User: The target is signal recognition particle 19 kDa protein from Pyrococcus abyssi: MSKFVIWTSELDSRLSKKYGRVVPRNLAVERPSIEEIEEAAKSLGFKVLQVEREKLNPKLSGIDEDLRTYGRIIIESPYGKAKTLKIIAQKIRELRRRR

The starting nanobody, numbered sequentially along its chain, is: QVQLVETGGGLVQPGGSLRLSCTASGFTFSTYPMRWVRQAPGKGLEWLSGIGPFSGDTTYADSVKGRFTISRDNAKNTLYLQMNSLQPDDTAVYFCAAGEPDIDDSGRLVVVLIYWGQGTQVTVSS

Structure prediction before any mutation:
Amino acid sequence: MSKFVIWTSELDSRLSKKYGRVVPRNLAVERPSIEEIEEAAKSLGFKVLQVEREKLNPKLSGIDEDLRTYGRIIIESPYGKAKTLKIIAQKIRELRRRR
Amino acid sequence: QVQLVETGGGLVQPGGSLRLSCTASGFTFSTYPMRWVRQAPGKGLEWLSGIGPFSGDTTYADSVKGRFTISRDNAKNTLYLQMNSLQPDDTAVYFCAAGEPDIDDSGRLVVVLIYWGQGTQVTVSS
Repeated sequence: MSKFVIWTSELDSRLSKKYGRVVPRNLAVERPSIEEIEEAAKSLGFKVLQVEREKLNPKLSGIDEDLRTYGRIIIESPYGKAKTLKIIAQKIRELRRRR
Repeated sequence: QVQLVETGGGLVQPGGSLRLSCTASGFTFSTYPMRWVRQAPGKGLEWLSGIGPFSGDTTYADSVKGRFTISRDNAKNTLYLQMNSLQPDDTAVYFCAAGEPDIDDSGRLVVVLIYWGQGTQVTVSS
């Protein structure tokens, strides 16, 4: 089990990698909320250790207000961070299709 | 060491019911998506039902929807399949399996089955 931080910006298709996106754009999600990430992680069986809704990724300092996205979550996953982010992103897409 | 052990198979008359159990050990049961799969004589594997981690969503193949009910008891590390209205075509070896999430070539979230039980025989015959 690995423990790591996930920022909303790391899954956000609106952001370049310079501004913190980690998931490839074609697998990323537009404007993911911290609540969506938390729901997806729990649904996938990942343990959520902490949710910090008001934190801003320092890489977003100075970005236009329209592109600011807040929140980070600390989770445990049996996978590396990159795979975990991709799986969470696809689960968010799945959950959005149900709504 | 990971182990999945199915019990509850047997001989039953058409229209009857059986409840299968699958007891898991060697991994954190509650965090794994679980599946029931069967293999009829001379046929390939047929997916029947799935349940997500924790109290997760259930899914069913059309062939068993309404007759079979999947459930899990995470405190007992046990997966269940309640089978009602059994017919001769339900005769098969029934397998319990545990999966992991993955992304397929088209970017879709899938469950890849990685741990399998030995199976339990269900025979529906008059």

Reply: Every structure and effect described here comes from a prediction model, with no binding measurements behind it.

User: Binder P53, in CDR2, rests against target L44 and G45. What does P53F do?

Reply: The candidate is level by the score, so the starting design remains the baseline. The ring also reaches target F46, P78 and Y79, but the pose shifts. Losses elsewhere, including binder D57's salt bridge to target R98, may offset the gain.

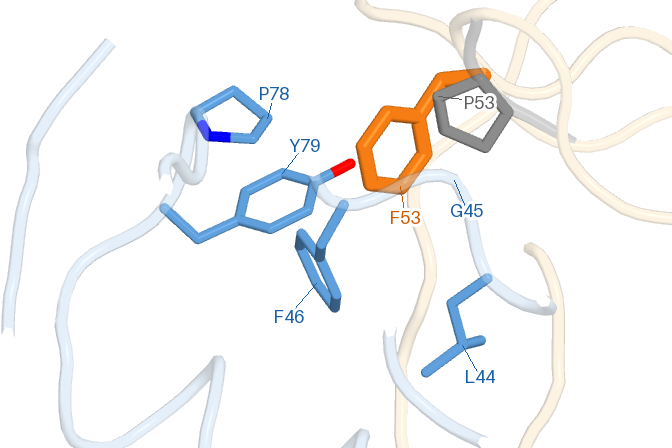
P53F near target L44, G45, F46, P78 and Y79, with the old side chain gray, the new one orange and target residues blue. Only one of the repeated predictions is pictured each time, with dashes for its possible hydrogen bonds; the text counts only contacts that most of the models share.

User: What about P53D, at the same spot beside target L44 and G45?

Reply: The predicted effect is strongly negative, and no reliable pose emerges. Burying a carboxylate against this largely nonpolar patch is probably costly.

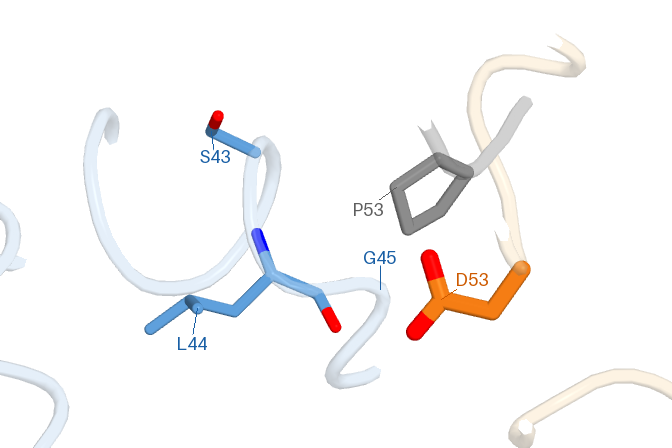
P53D with target S43, L44 and G45.

User: In CDR3, binder E100 lies against target Y79, and binder D102 grazes target K83. How does E100F+D102W fare?

Reply: It is far inferior by the score, with no dependable placement. Trading two acids near a lysine for bulky aromatics may spoil both charge pairing and fit, though neither replacement can be blamed alone.

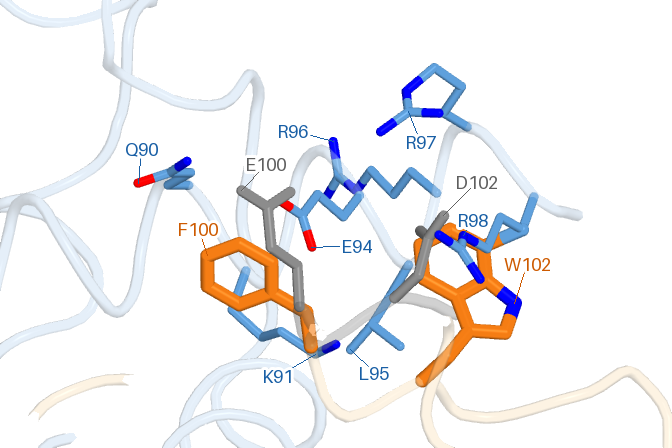
E100F+D102W with target Q90, K91 and E94 through R98.

User: Binder I103 in CDR3 touches target K86, I87 and Q90. Does I103V matter?

Reply: Predicted binding is essentially unchanged, and the baseline stays. Valine keeps those partners, suggesting that a slightly smaller branched group suffices, and binder E100 gains a salt bridge to target K83.

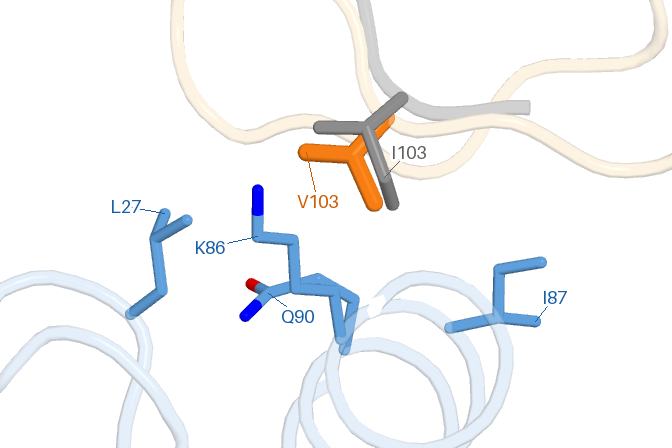
I103V with target L27, K86, I87 and Q90.

User: Binder P101, also in CDR3, sits on target Y79 and I87. What happens with P101L?

Reply: The modelled interaction gets slightly stronger, making this the baseline. Leucine keeps both contacts and adds backbone hydrogen bonding with target Y79 and K83, while binder E100 pairs with that lysine. Removing proline's ring frees an amide and may let the loop settle more comfortably.

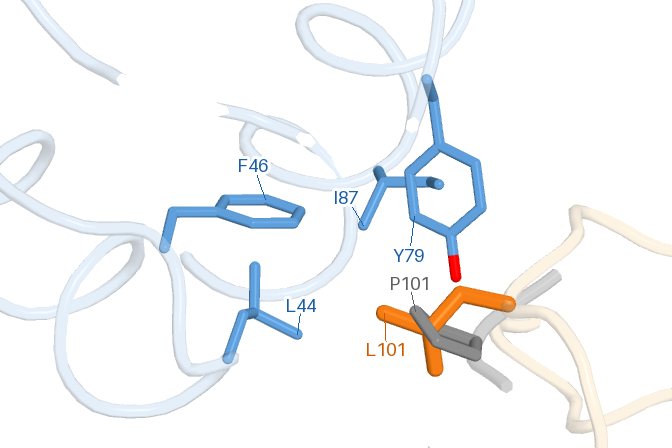
P101L with target L44, F46, Y79 and I87.

User: With L101 in the binder, its P53 only brushes target L44 and G45. What does P53F do here?

Reply: It is predicted to improve binding and is carried forward. Phenylalanine covers target L44, G45, F46, P78 and Y79, while binder F54 moves from target G45 to M1. The same replacement was neutral earlier, so its value seems to depend on how CDR3 sits.

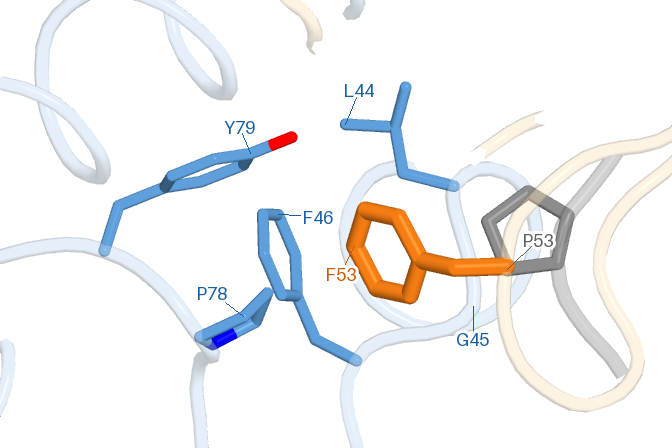
P53F with target L44, G45, F46, P78 and Y79.

User: Binder L101 engages target Y79, K83 and I87, whereas binder V111 in CDR3 has no lasting contact. How about L101I+V111N?

Reply: This candidate is inferior by the score and is dropped. Isoleucine preserves leucine's contacts and asparagine makes no stable ones, though binder F54 loses target M1. The contacts do not reveal which replacement is responsible.

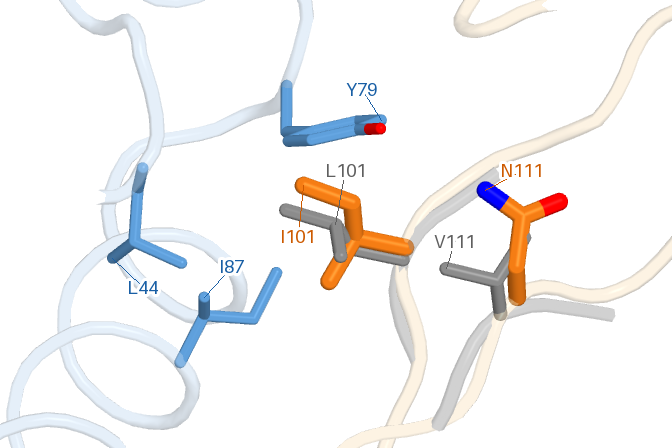
L101I+V111N with target L44, Y79 and I87.

User: Binder T31 in CDR1 meets target M1 and P78, and binder L109 in CDR3 meets target I87 and K91. What follows from T31S+L109E?

Reply: The modelled interaction gets much weaker, and the pose becomes uncertain. Placing a charge against target I87 is a plausible cause, but the serine's share cannot be separated out.

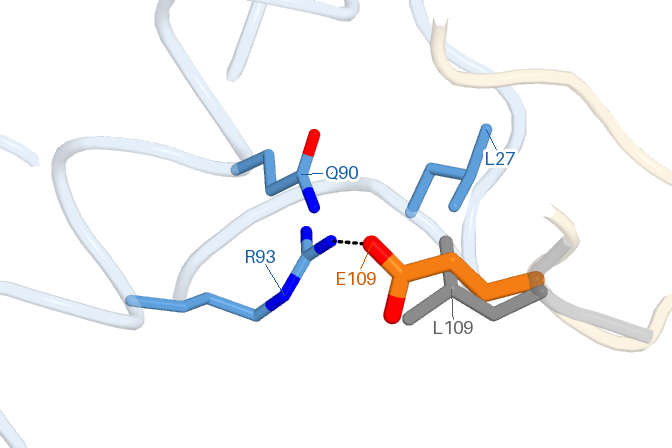
L109E with target L27, Q90 and R93.

User: Consider T31I+F53V. Binder T31 touches target M1 and P78, and binder F53 spans target L44 to F46, P78 and Y79.

Reply: The predicted effect is neutral, so neither is kept. Isoleucine holds threonine's partners, while valine only skims target L44 and G45. One replacement might be compensating for the other.

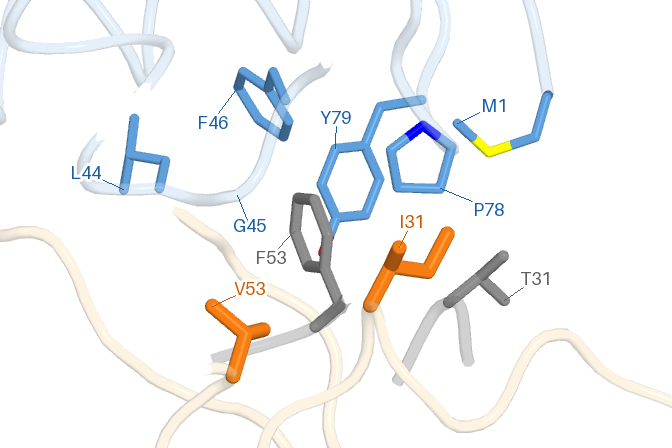
T31I+F53V with target M1, L44, G45, F46, P78 and Y79.

User: Binder Y32 in CDR1 has no persistent target contact. What does Y32F change?

Reply: Very little by the score, and the baseline holds. Phenylalanine finds no steady partner either, so the hydroxyl appears unimportant to the interface.

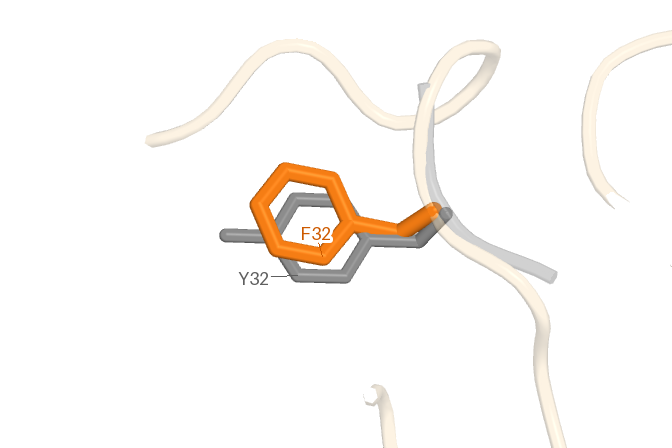
Y32F, with no target residue near enough to draw.

User: Binder I103 currently lies against target K86 and Q90. What about I103W?

Reply: It is predicted to impair binding severely, leaving no trustworthy pose. Since valine is tolerated here, the indole is probably too large for the space against this helix.

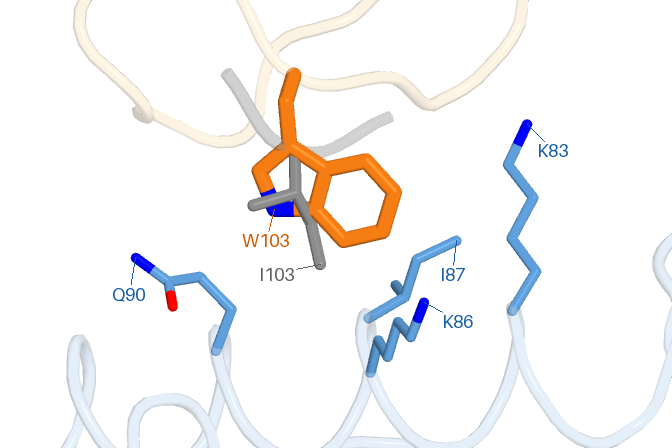
I103W with target K83, K86, I87 and Q90.

User: How does F53V+L101I compare? Binder F53 covers the target patch around F46 and P78, and binder L101 engages target Y79, K83 and I87.

Reply: It roughly ties with the baseline by the score and is not adopted. Isoleucine retains leucine's contacts. Valine loses most of the ring's, but binder F54 settles onto target K42, S43 and G45, perhaps making up the difference.

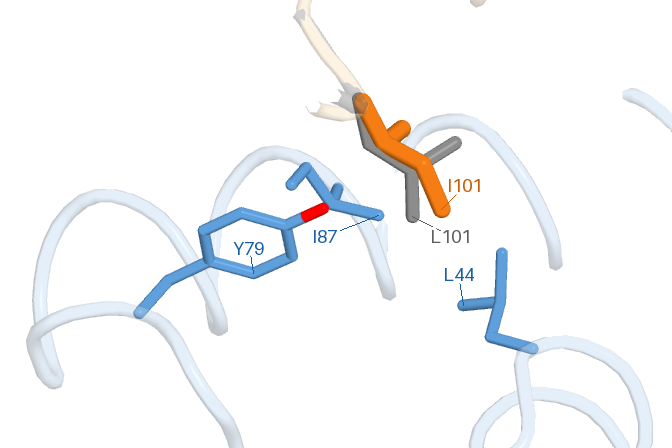
L101I with target L44, Y79 and I87.

User: Binder L109 leans on target I87 and K91. What is the effect of L109D alone?

Reply: The predicted effect is sharply negative, and the binder cannot be placed with confidence. As with the candidate containing L109E, this suggests that nonpolar packing matters more here than offering an acid to target K91.

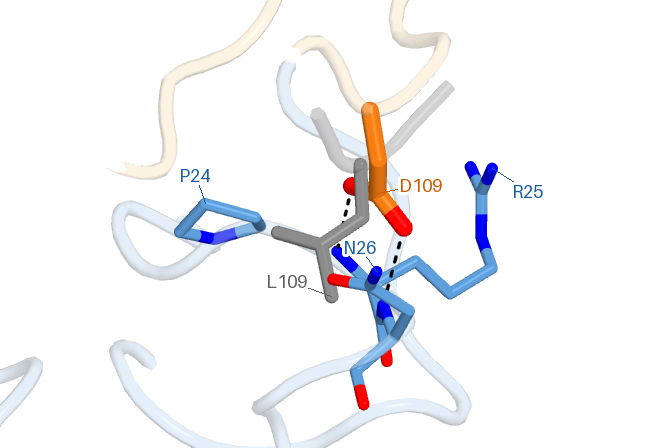
L109D with target P24, R25 and N26.

User: And T31W, where the binder's threonine touches target M1 and P78?

Reply: The modelled interaction is about as strong as before, so threonine stays. Tryptophan reaches the same partners, suggesting there is room for bulk but little reward for it.

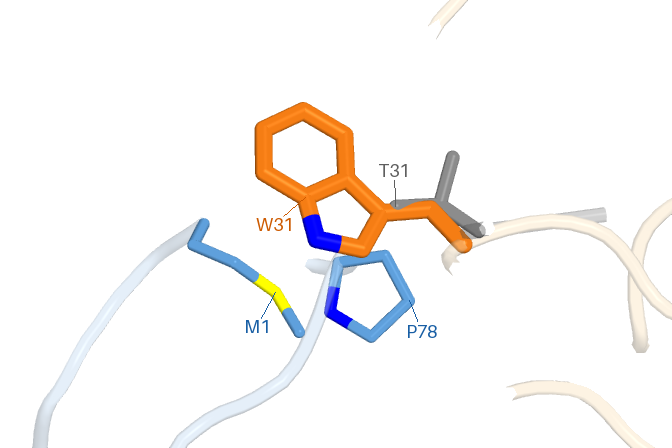
T31W with target M1 and P78.

User: Binder E100 rests on target Y79 and forms a salt bridge with target K83. What does E100D do?

Reply: Expected binding hardly moves, and the baseline is retained. Aspartate keeps both interactions and adds a hydrogen bond to target Y79, while binder T31 and F54 lose target P78 and M1, respectively. Either acid seems to serve.

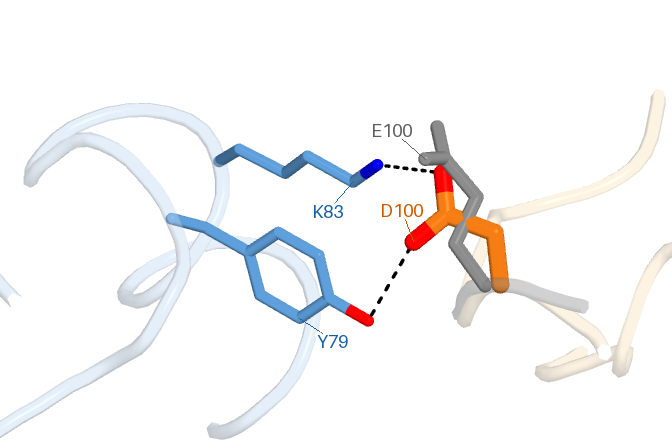
E100D with target Y79 and K83.

User: In CDR1, binder T31 contacts target M1 and P78, and binder P33 just grazes target Y79. How does T31I+P33I fare?

Reply: It is superior by the score and becomes the baseline. Both positions keep the same partners, so the contacts do not explain the gain. Isoleucine may suit the nonpolar target M1 and P78, or losing proline may relax the loop.

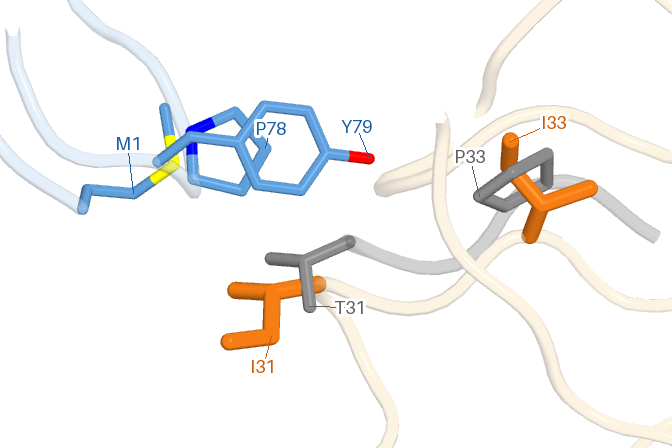
T31I+P33I with target M1, P78 and Y79.

User: Binder F53 now sits against target G45, F46 and P78. What about F53V by itself?

Reply: The modelled interaction gets weaker, so phenylalanine stays. Valine merely brushes target M1, and binder R108 ends up near the like-charged target R97. The ring's reach appears useful in this baseline, although valine is tolerated in the earlier paired candidates.

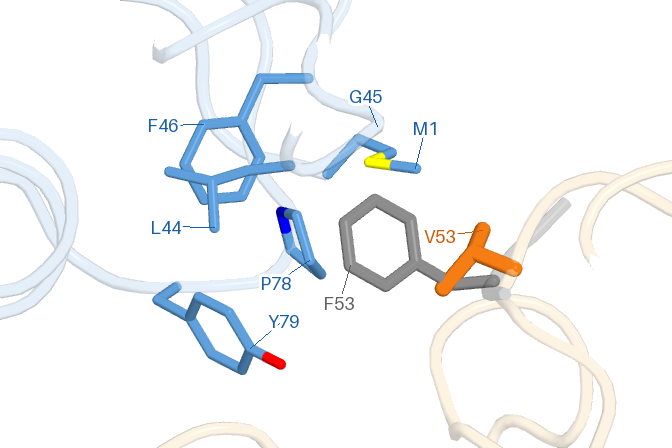
F53V with target M1, L44, G45, F46, P78 and Y79.

User: Binder V112 in CDR3 makes no stable target contact. Does V112T make a difference?

Reply: The predicted effect is negligible, and it is not kept. Binder F53 picks up target Y79, but threonine itself has no steady partner, which probably explains the indifference.

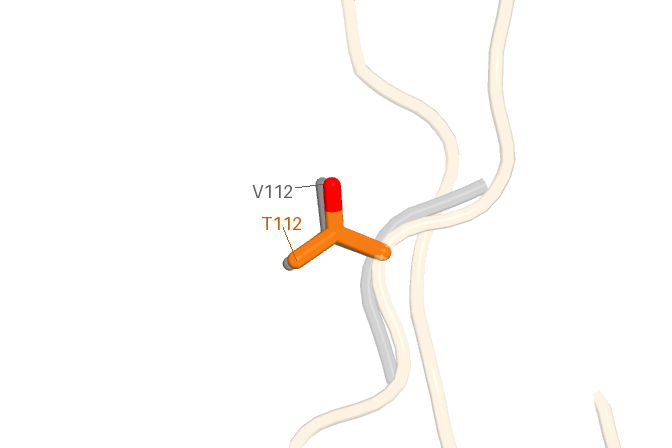
V112T, with no target residue within drawing range.

User: Binder I33 only lightly touches target Y79. What happens on reverting it with I33P?

Reply: The reversion is predicted to impair binding, so isoleucine remains. Proline grazes the same tyrosine, but binder E100 loses target Y79 and K83, despite gains elsewhere. This isolates a benefit of binder I33 alongside I31, probably an indirect one through loop positioning.

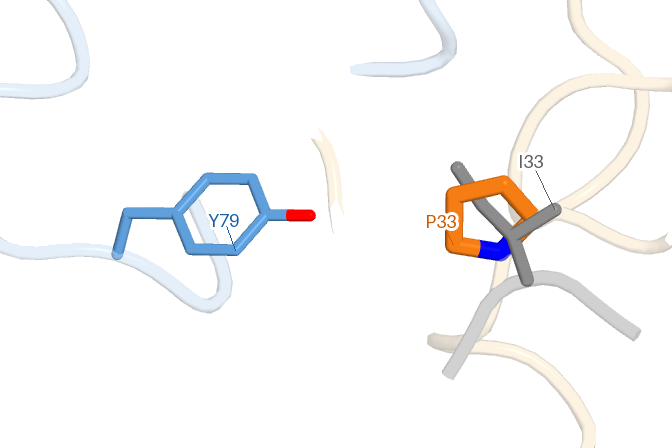
I33P with target Y79.

User: Which design comes out best, and what does this target want from a binder?

Reply: The best carries T31I+P33I+P53F+P101L, is far superior to the start by the score, and has a confidently predicted interface: QVQLVETGGGLVQPGGSLRLSCTASGFTFSIYIMRWVRQAPGKGLEWLSGIGFFSGDTTYADSVKGRFTISRDNAKNTLYLQMNSLQPDDTAVYFCAAGELDIDDSGRLVVVLIYWGQGTQVTVSS

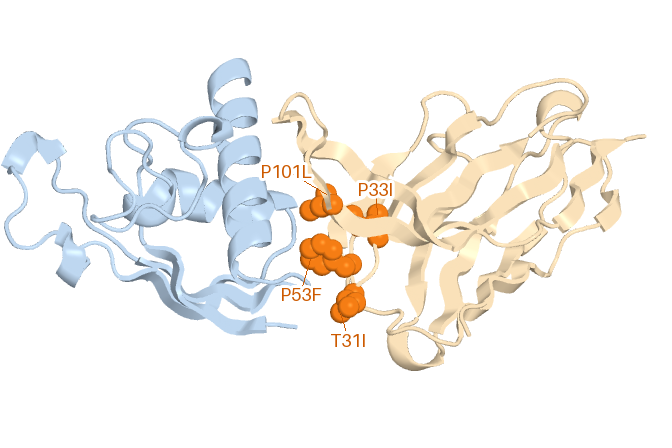
The final complex, with the target pale blue, the binder pale orange and side chains that differ from the start as orange spheres.

The predictions favor aliphatic CDR3 side chains around target I87. Binder L101 touches it and target Y79, with backbone hydrogen bonds to target Y79 and K83. Binder I103, where valine also serves, meets target K86, I87 and Q90, and binder L109 meets target I87 and K91. Either acid at binder position 100 pairs with target K83.

In the other loops, they favor an aromatic at binder position 53 against target G45, F46 and P78, provided the surrounding loops suit it, and isoleucine over proline at position 33. Binder F54 rests on target M1 and K47, while binder position 31 accepts varied side chains against target M1 and P78.

They argue against acids at binder positions 53 and 109, tryptophan at 103, and bulky aromatics at 100 and 102 together.